Scientist: The target is Methyltransferase type 11, or possibly one domain of it: MKIKITKVDTLNGDGSITLEECGLKIGEVLEVDGHFNDGSYCVIAPRNSEFIQAGDNISVSKDECEVVEE
The starting minibinder is: NNRSRALMLHYLRHDFGRRAMEQLPGNPAARRAAFEVVVETARAMARLLRRGELTEAEVDRVFDRHEAALRARGLDPEIMRRHVLELLRAQ

Computed backbone of the complex, before any changes:
């Protein structure tokens, strides 16, 4: 399954750490490597950033992406 | 493991700040005043997490360091710390 990132600046009222700060980009297509209990997708970080290393898992909420390949 | 780390980062990105602001309902001025300290607290833990160094002892040290500032903004750091520790222990 593949997702396309649609939001990288999601703020829950505090704006602490965004997907952009985790190195993700709008329009980027990533393969889903699993799911978390809250329904968010697990993907592999494609590059190093301040808060995550390339190759590590990062969660993407369903409102931050769209499914582009089942 | 990587998924435990990803779940903690997701919590620190979204839920940590949201829960902190819920302690200050209907008070935009108090929420603005608290914002920087909450962000600094979350970022300190996220940097440790990136290095694989976010332990219970390090969580305690982060909250000890920020305790006075959080309390000065009307937040209860014990509640905030407990939630982080609960998630860390569930991994």

Colleague: All structures and binding effects here are computed predictions, not measurements.

Scientist: What does the first step, N2Q with H10R in the binder's first helix, do?

Colleague: It is predicted to bind far worse. N2 lay against the target's N57, and H10 hydrogen-bonded to its S59. The variant has no reliable placement, so I can't say which edit is responsible.

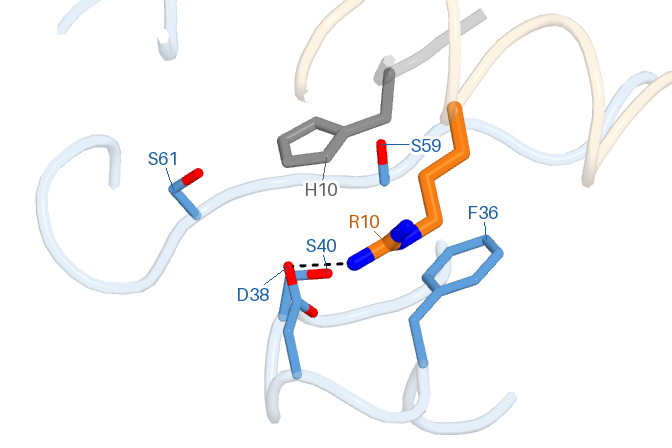
H10R near target F36, D38 and S59, with the old side chain gray, the new one orange and target residues blue. Each close-up shows one of several predicted models, with close polar atoms joined by dashes; the description keeps to bonds found in a majority of the models.

Scientist: And R5K with H14F, in the same helix?

Colleague: Computed binding goes up. K5 keeps the salt bridge to target D56 and adds a hydrogen bond to Q53. H14 only grazed the target's E64, whereas the phenyl ring rests against N12 and S61. Either edit could help, and both carry forward.

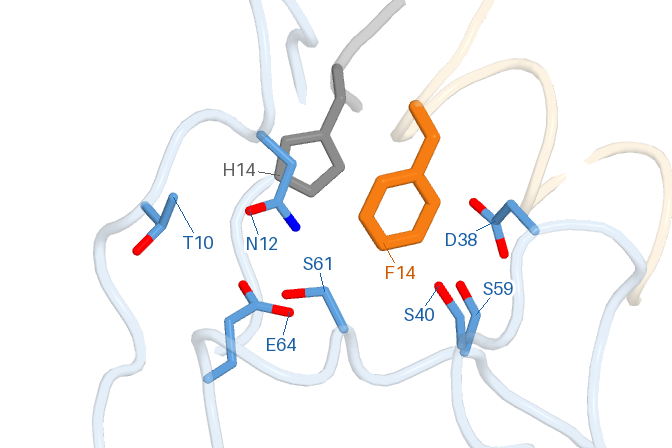
H14F near target N12, S61 and E64.

Scientist: What about F35Q and R43L, in the second helix?

Colleague: This is predicted to bind better than the best design so far, so both stay. Q35 touches target L11, as F35 did. L43 gives up arginine's salt bridge to target E21 and hydrogen bond to S16, and settles against I17, E21 and F51, a largely greasy patch that plausibly suits leucine. The binder's R13, G17 and R18 also gain backbone hydrogen bonds to the target's D14–S16 stretch.

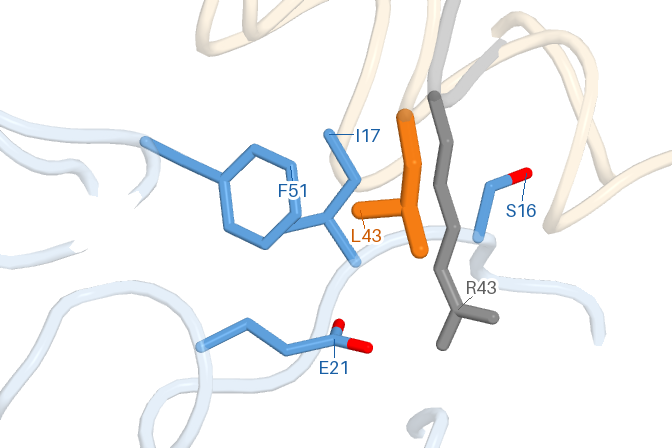
R43L near target S16, I17, E21 and F51.

Scientist: Suppose we add K5L and L43S?

Colleague: The predicted effect is negative, and neither is kept. Leucine at 5 can form neither the salt bridge to target D56 nor the hydrogen bond to Q53. The small serine at 43 still meets the target's F51 but loses I17 and E21.

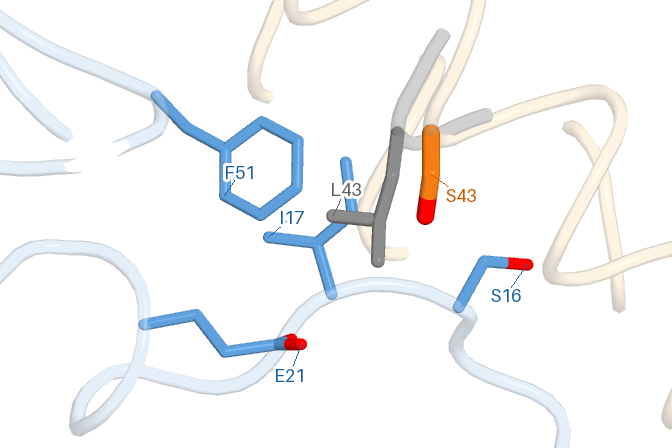
L43S near target I17, E21 and F51.

Scientist: How do L7E and R13M fare, in the first helix?

Colleague: Computed binding drops steeply, with no dependable pose. L7 sat against target F36, an unwelcoming neighbor for a charge. R13 hydrogen-bonded to the backbone of target I17 and S59 and paired with E64, which methionine's side chain cannot reproduce. Either loss might matter.

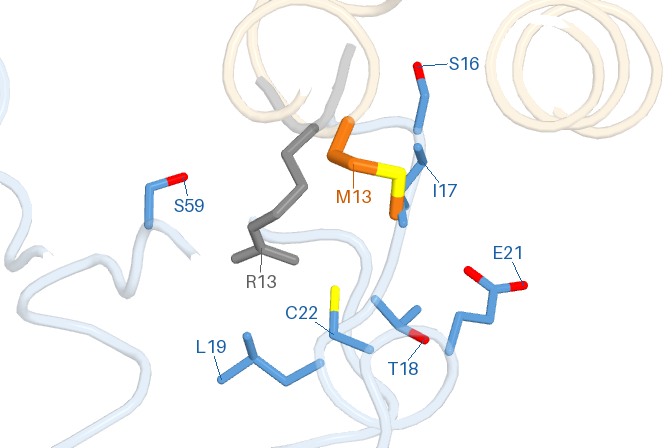
R13M near target I17, L19 and S59, with the variant overlaid on the earlier design's pose.

Scientist: And F14L with R50A?

Colleague: The pair is predicted to be harmful. L14 only skims the target's S59 and S61, where the ring sat firmly. R50, in the second helix, hydrogen-bonded to the backbone of target S49 and I52 and lay along F51 to Q53. Alanine retains just F51.

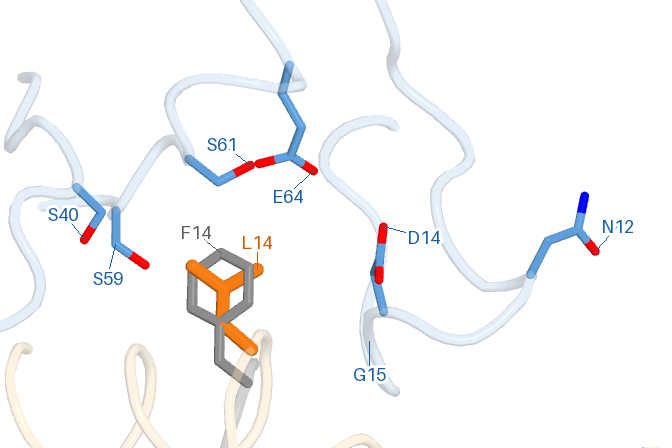
F14L near target N12, S59 and S61.

Scientist: What if R50V comes with L12Q, in the first helix?

Colleague: That is predicted to bind much worse, and its placement is uncertain. Valine can't supply arginine's hydrogen bonds to the target loop. L12 hardly met target S16 and I17, so any cost there might involve the binder's own fold, though that is a guess.

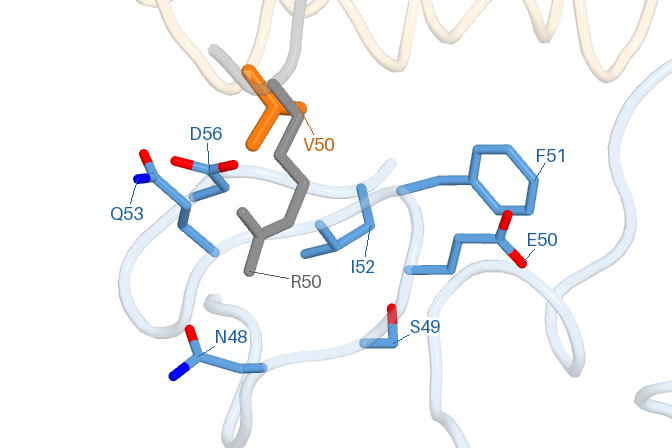
R50V near target S49, F51 and I52, with the variant superimposed on the earlier design's pose.

Scientist: What happens with V39N in the second helix and V59I in the third?

Colleague: The predicted effect is positive, making this the best design so far. V39 simply touched target L11 and S16. Asparagine keeps L11, and its amide hydrogen-bonds to E21 and the S16 backbone. The binder's L12 gains a backbone bond to S16 too. Position 59 has no lasting target contact either way, so N39 is the likelier cause, but the edits aren't separated.

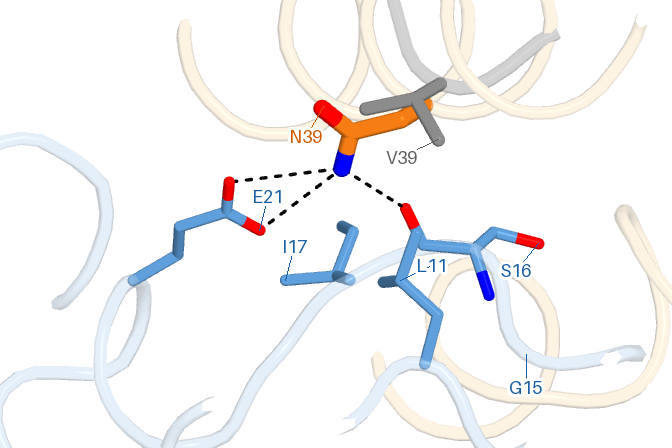
V39N near target L11, S16 and E21.

Scientist: Building on that, R18Y and L43V?

Colleague: Computed binding goes down. In the first helix, Y18 loses the backbone hydrogen bond to target D14 and only brushes G13. Valine at 43 is hydrophobic but apparently too short: like serine, it reaches the target's F51 and misses I17 and E21.

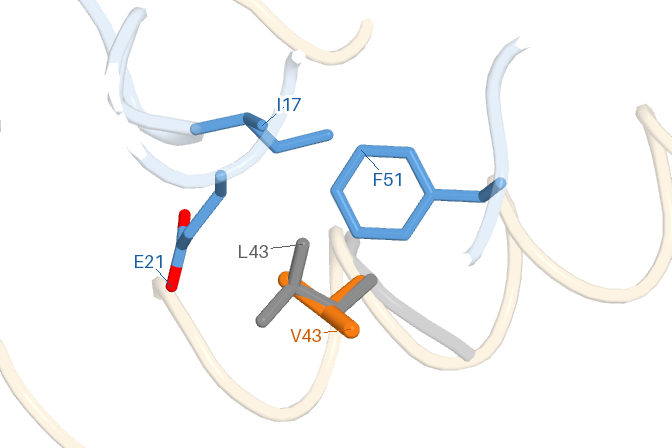
L43V near target I17, E21 and F51.

Scientist: How about A46R and R47Y, in the second helix?

Colleague: They are predicted to be very harmful. Both positions keep touching target F51. R46 adds I17 and a salt bridge to E21, while Y47 forfeits the one to E50. The binder's L12 and R13 lose backbone bonds to target S16, so the added bulk may shift the interface.

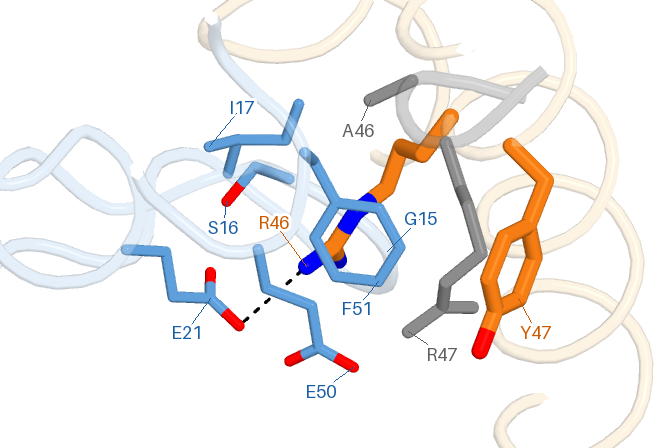
A46R and R47Y near target I17, E21, E50 and F51.

Scientist: And F14Y together with N39R?

Colleague: Computed binding falls sharply, although the new contacts look attractive. Y14 hydrogen-bonds to target E64 and the S61 backbone, and R39 forms a salt bridge with E21. But the binder's L12 and G17 lose their bonds to target S16, and Q35 and position 39 both leave L11. Perhaps the larger side chains disturb that loop's fit.

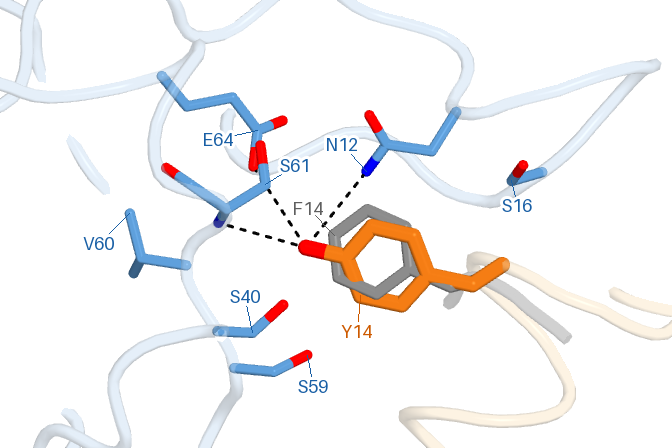
F14Y near target S59, S61 and E64.

Scientist: What do M21T in the first helix and R31K in the second do?

Colleague: They are predicted to be harmless, with essentially no change, and aren't adopted. M21 and R31 only skirted the target loop around D14. T21 brushes G13 and K31 makes no lasting contact, so there was probably little to lose.

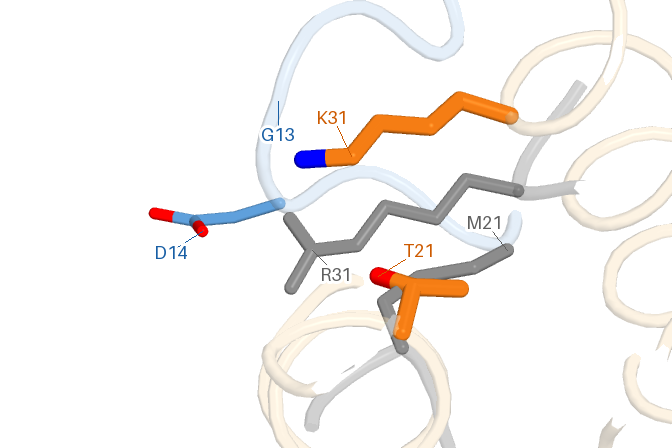
M21T and R31K near target G13 and D14.

Scientist: What of G17H, in the first helix, with L43F?

Colleague: The predicted effect is strongly negative. Glycine's backbone hydrogen-bonded to target S16, whereas histidine engages G15 instead, and the binder's L12 loses S16 as well. Having no side chain may let glycine approach closely. F43 keeps target I17 and F51 but loses E21.

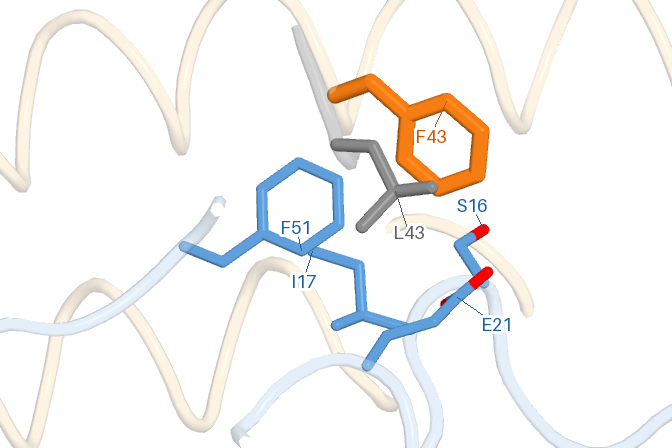
L43F near target I17, E21 and F51.

Scientist: And N2Q with L43R, restoring the original arginine?

Colleague: This is predicted to bind far worse. Q2, where asparagine now hardly touched, hydrogen-bonds to target D56 and N57. R43 regains its bonds to target S16 and E21. Yet the binder's F14 leaves target S59 and S61, and L12 loses S16. Local polar gains may come at the expense of the overall fit.

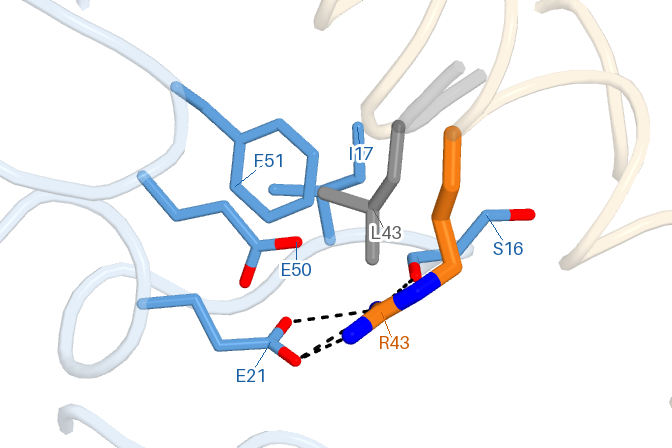
L43R near target S16, I17, E21 and F51.

Scientist: What about R13Y and R18Y?

Colleague: Computed binding goes down a long way, and no pose is trustworthy. R18 bonded to target D14 through its backbone. Tyrosine at 13 lacks the charge to pair with target E64 and arginine's spread of hydrogen-bond donors. R18Y did less damage alongside L43V, which casts suspicion on R13Y without isolating it.

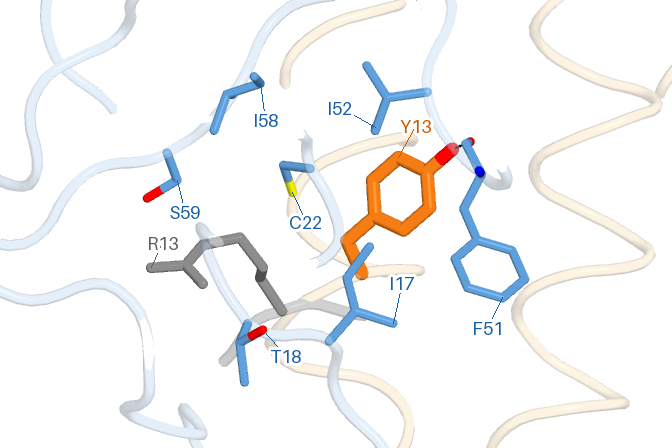
R13Y near target I17, C22 and S59.

Scientist: How do N39F and R50P turn out?

Colleague: They are predicted to be harmful. F39 lies against target G15, I17 and E21 but loses the amide's hydrogen bonds. P50 keeps only target F51, giving up arginine's bonds to the loop backbone, and proline may also strain the helix.

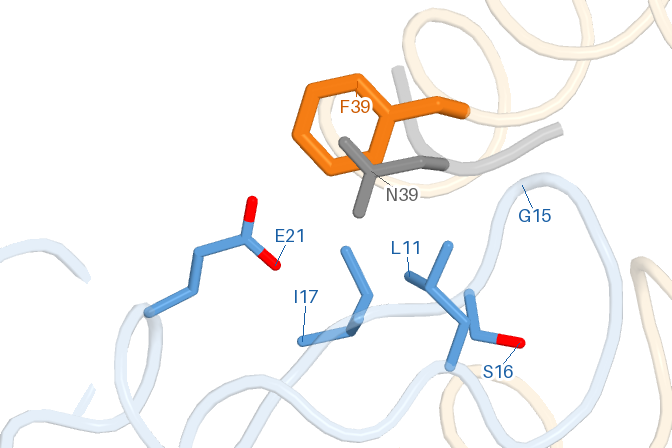
N39F near target G15, S16, I17 and E21.

Scientist: And L7I with L12A?

Colleague: The predicted effect is large and negative, with no reliable placement. L7 leaned on target F36, and L12 bonded to S16 through its backbone, which alanine could also do. The contacts don't explain so large a drop, though poorer packing within the binder is possible.

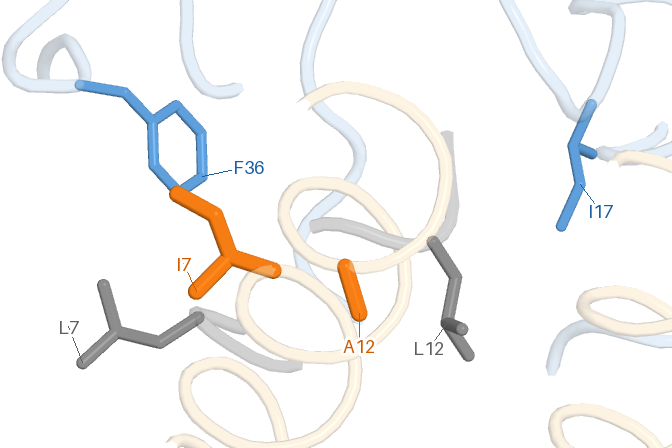
L12A and L7I near target I17 and F36, with the variant overlaid on the earlier design's pose.

Scientist: What about K5R with V38A, in the second helix?

Colleague: That is predicted to bind worse. Arginine keeps the salt bridge to target D56 but loses lysine's snug contact there and its hydrogen bond to Q53, so charge alone may not suffice. Position 38 only grazes target S16 either way.

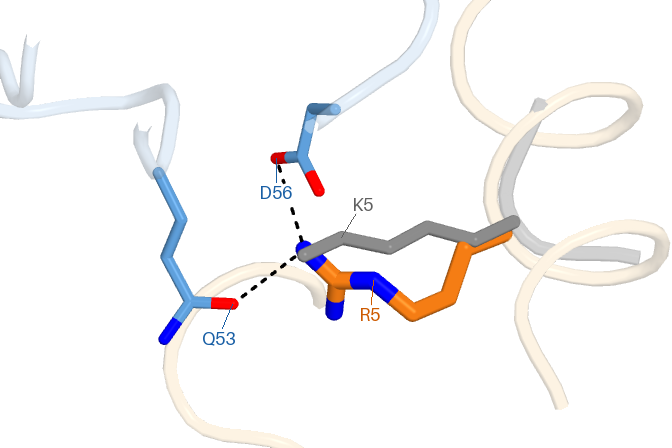
K5R near target Q53 and D56.

Scientist: And F16I with M21R, both in the first helix?

Colleague: Computed binding goes down heavily. Position 16 remains marginal to target S16, and R21 gains a salt bridge to D14. The binder's L12 loses its bond to S16, but the contacts hardly account for the size of the fall.

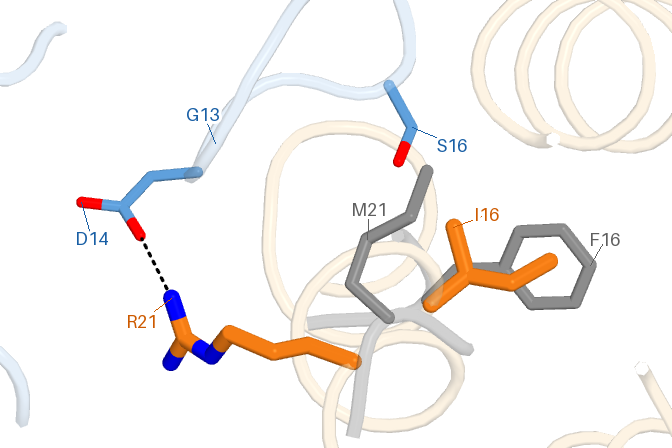
M21R and F16I near target G13, D14 and S16.

Scientist: Which design is best overall?

Colleague: The one carrying R5K, H14F, F35Q, V39N, R43L and V59I. It is predicted to bind far better than the start, with a confidently modelled interface: NNRSKALMLHYLRFDFGRRAMEQLPGNPAARRAAQEVVNETALAMARLLRRGELTEAEIDRVFDRHEAALRARGLDPEIMRRHVLELLRAQ

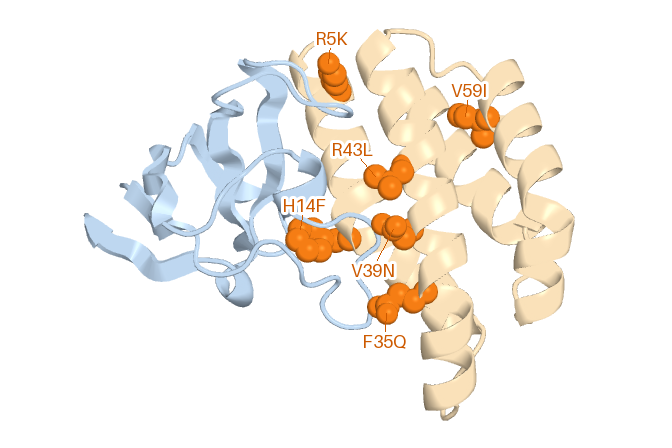
The whole final complex, with the target pale blue, the binder pale orange and side chains that differ from the start as orange spheres.

Scientist: So what does this target want from a binder?

Colleague: Edits came in pairs, so single-position preferences are inferences. In the binder's first helix, the predictions favor lysine at 5 for target D56 and Q53, leucine at 7 against F36, histidine at 10 for S59, arginine at 13 for E64 and nearby backbone, and phenylalanine at 14 over S59 and S61. They also favor keeping the binder's L12 and G17, whose backbones hold target S16.

In the second helix, they favor a compact amide at 39 for target S16 and E21, leucine at 43 spanning I17 to F51, alanine at 46, and arginines at 47 and 50 for the S49–Q53 loop.

They disfavor replacing the binder's R13 or R50, shrinking or enlarging L43, and adding bulk at 17, 39 or 46. New salt bridges repeatedly accompany weaker predicted binding when backbone bonds to the target's S16 are lost.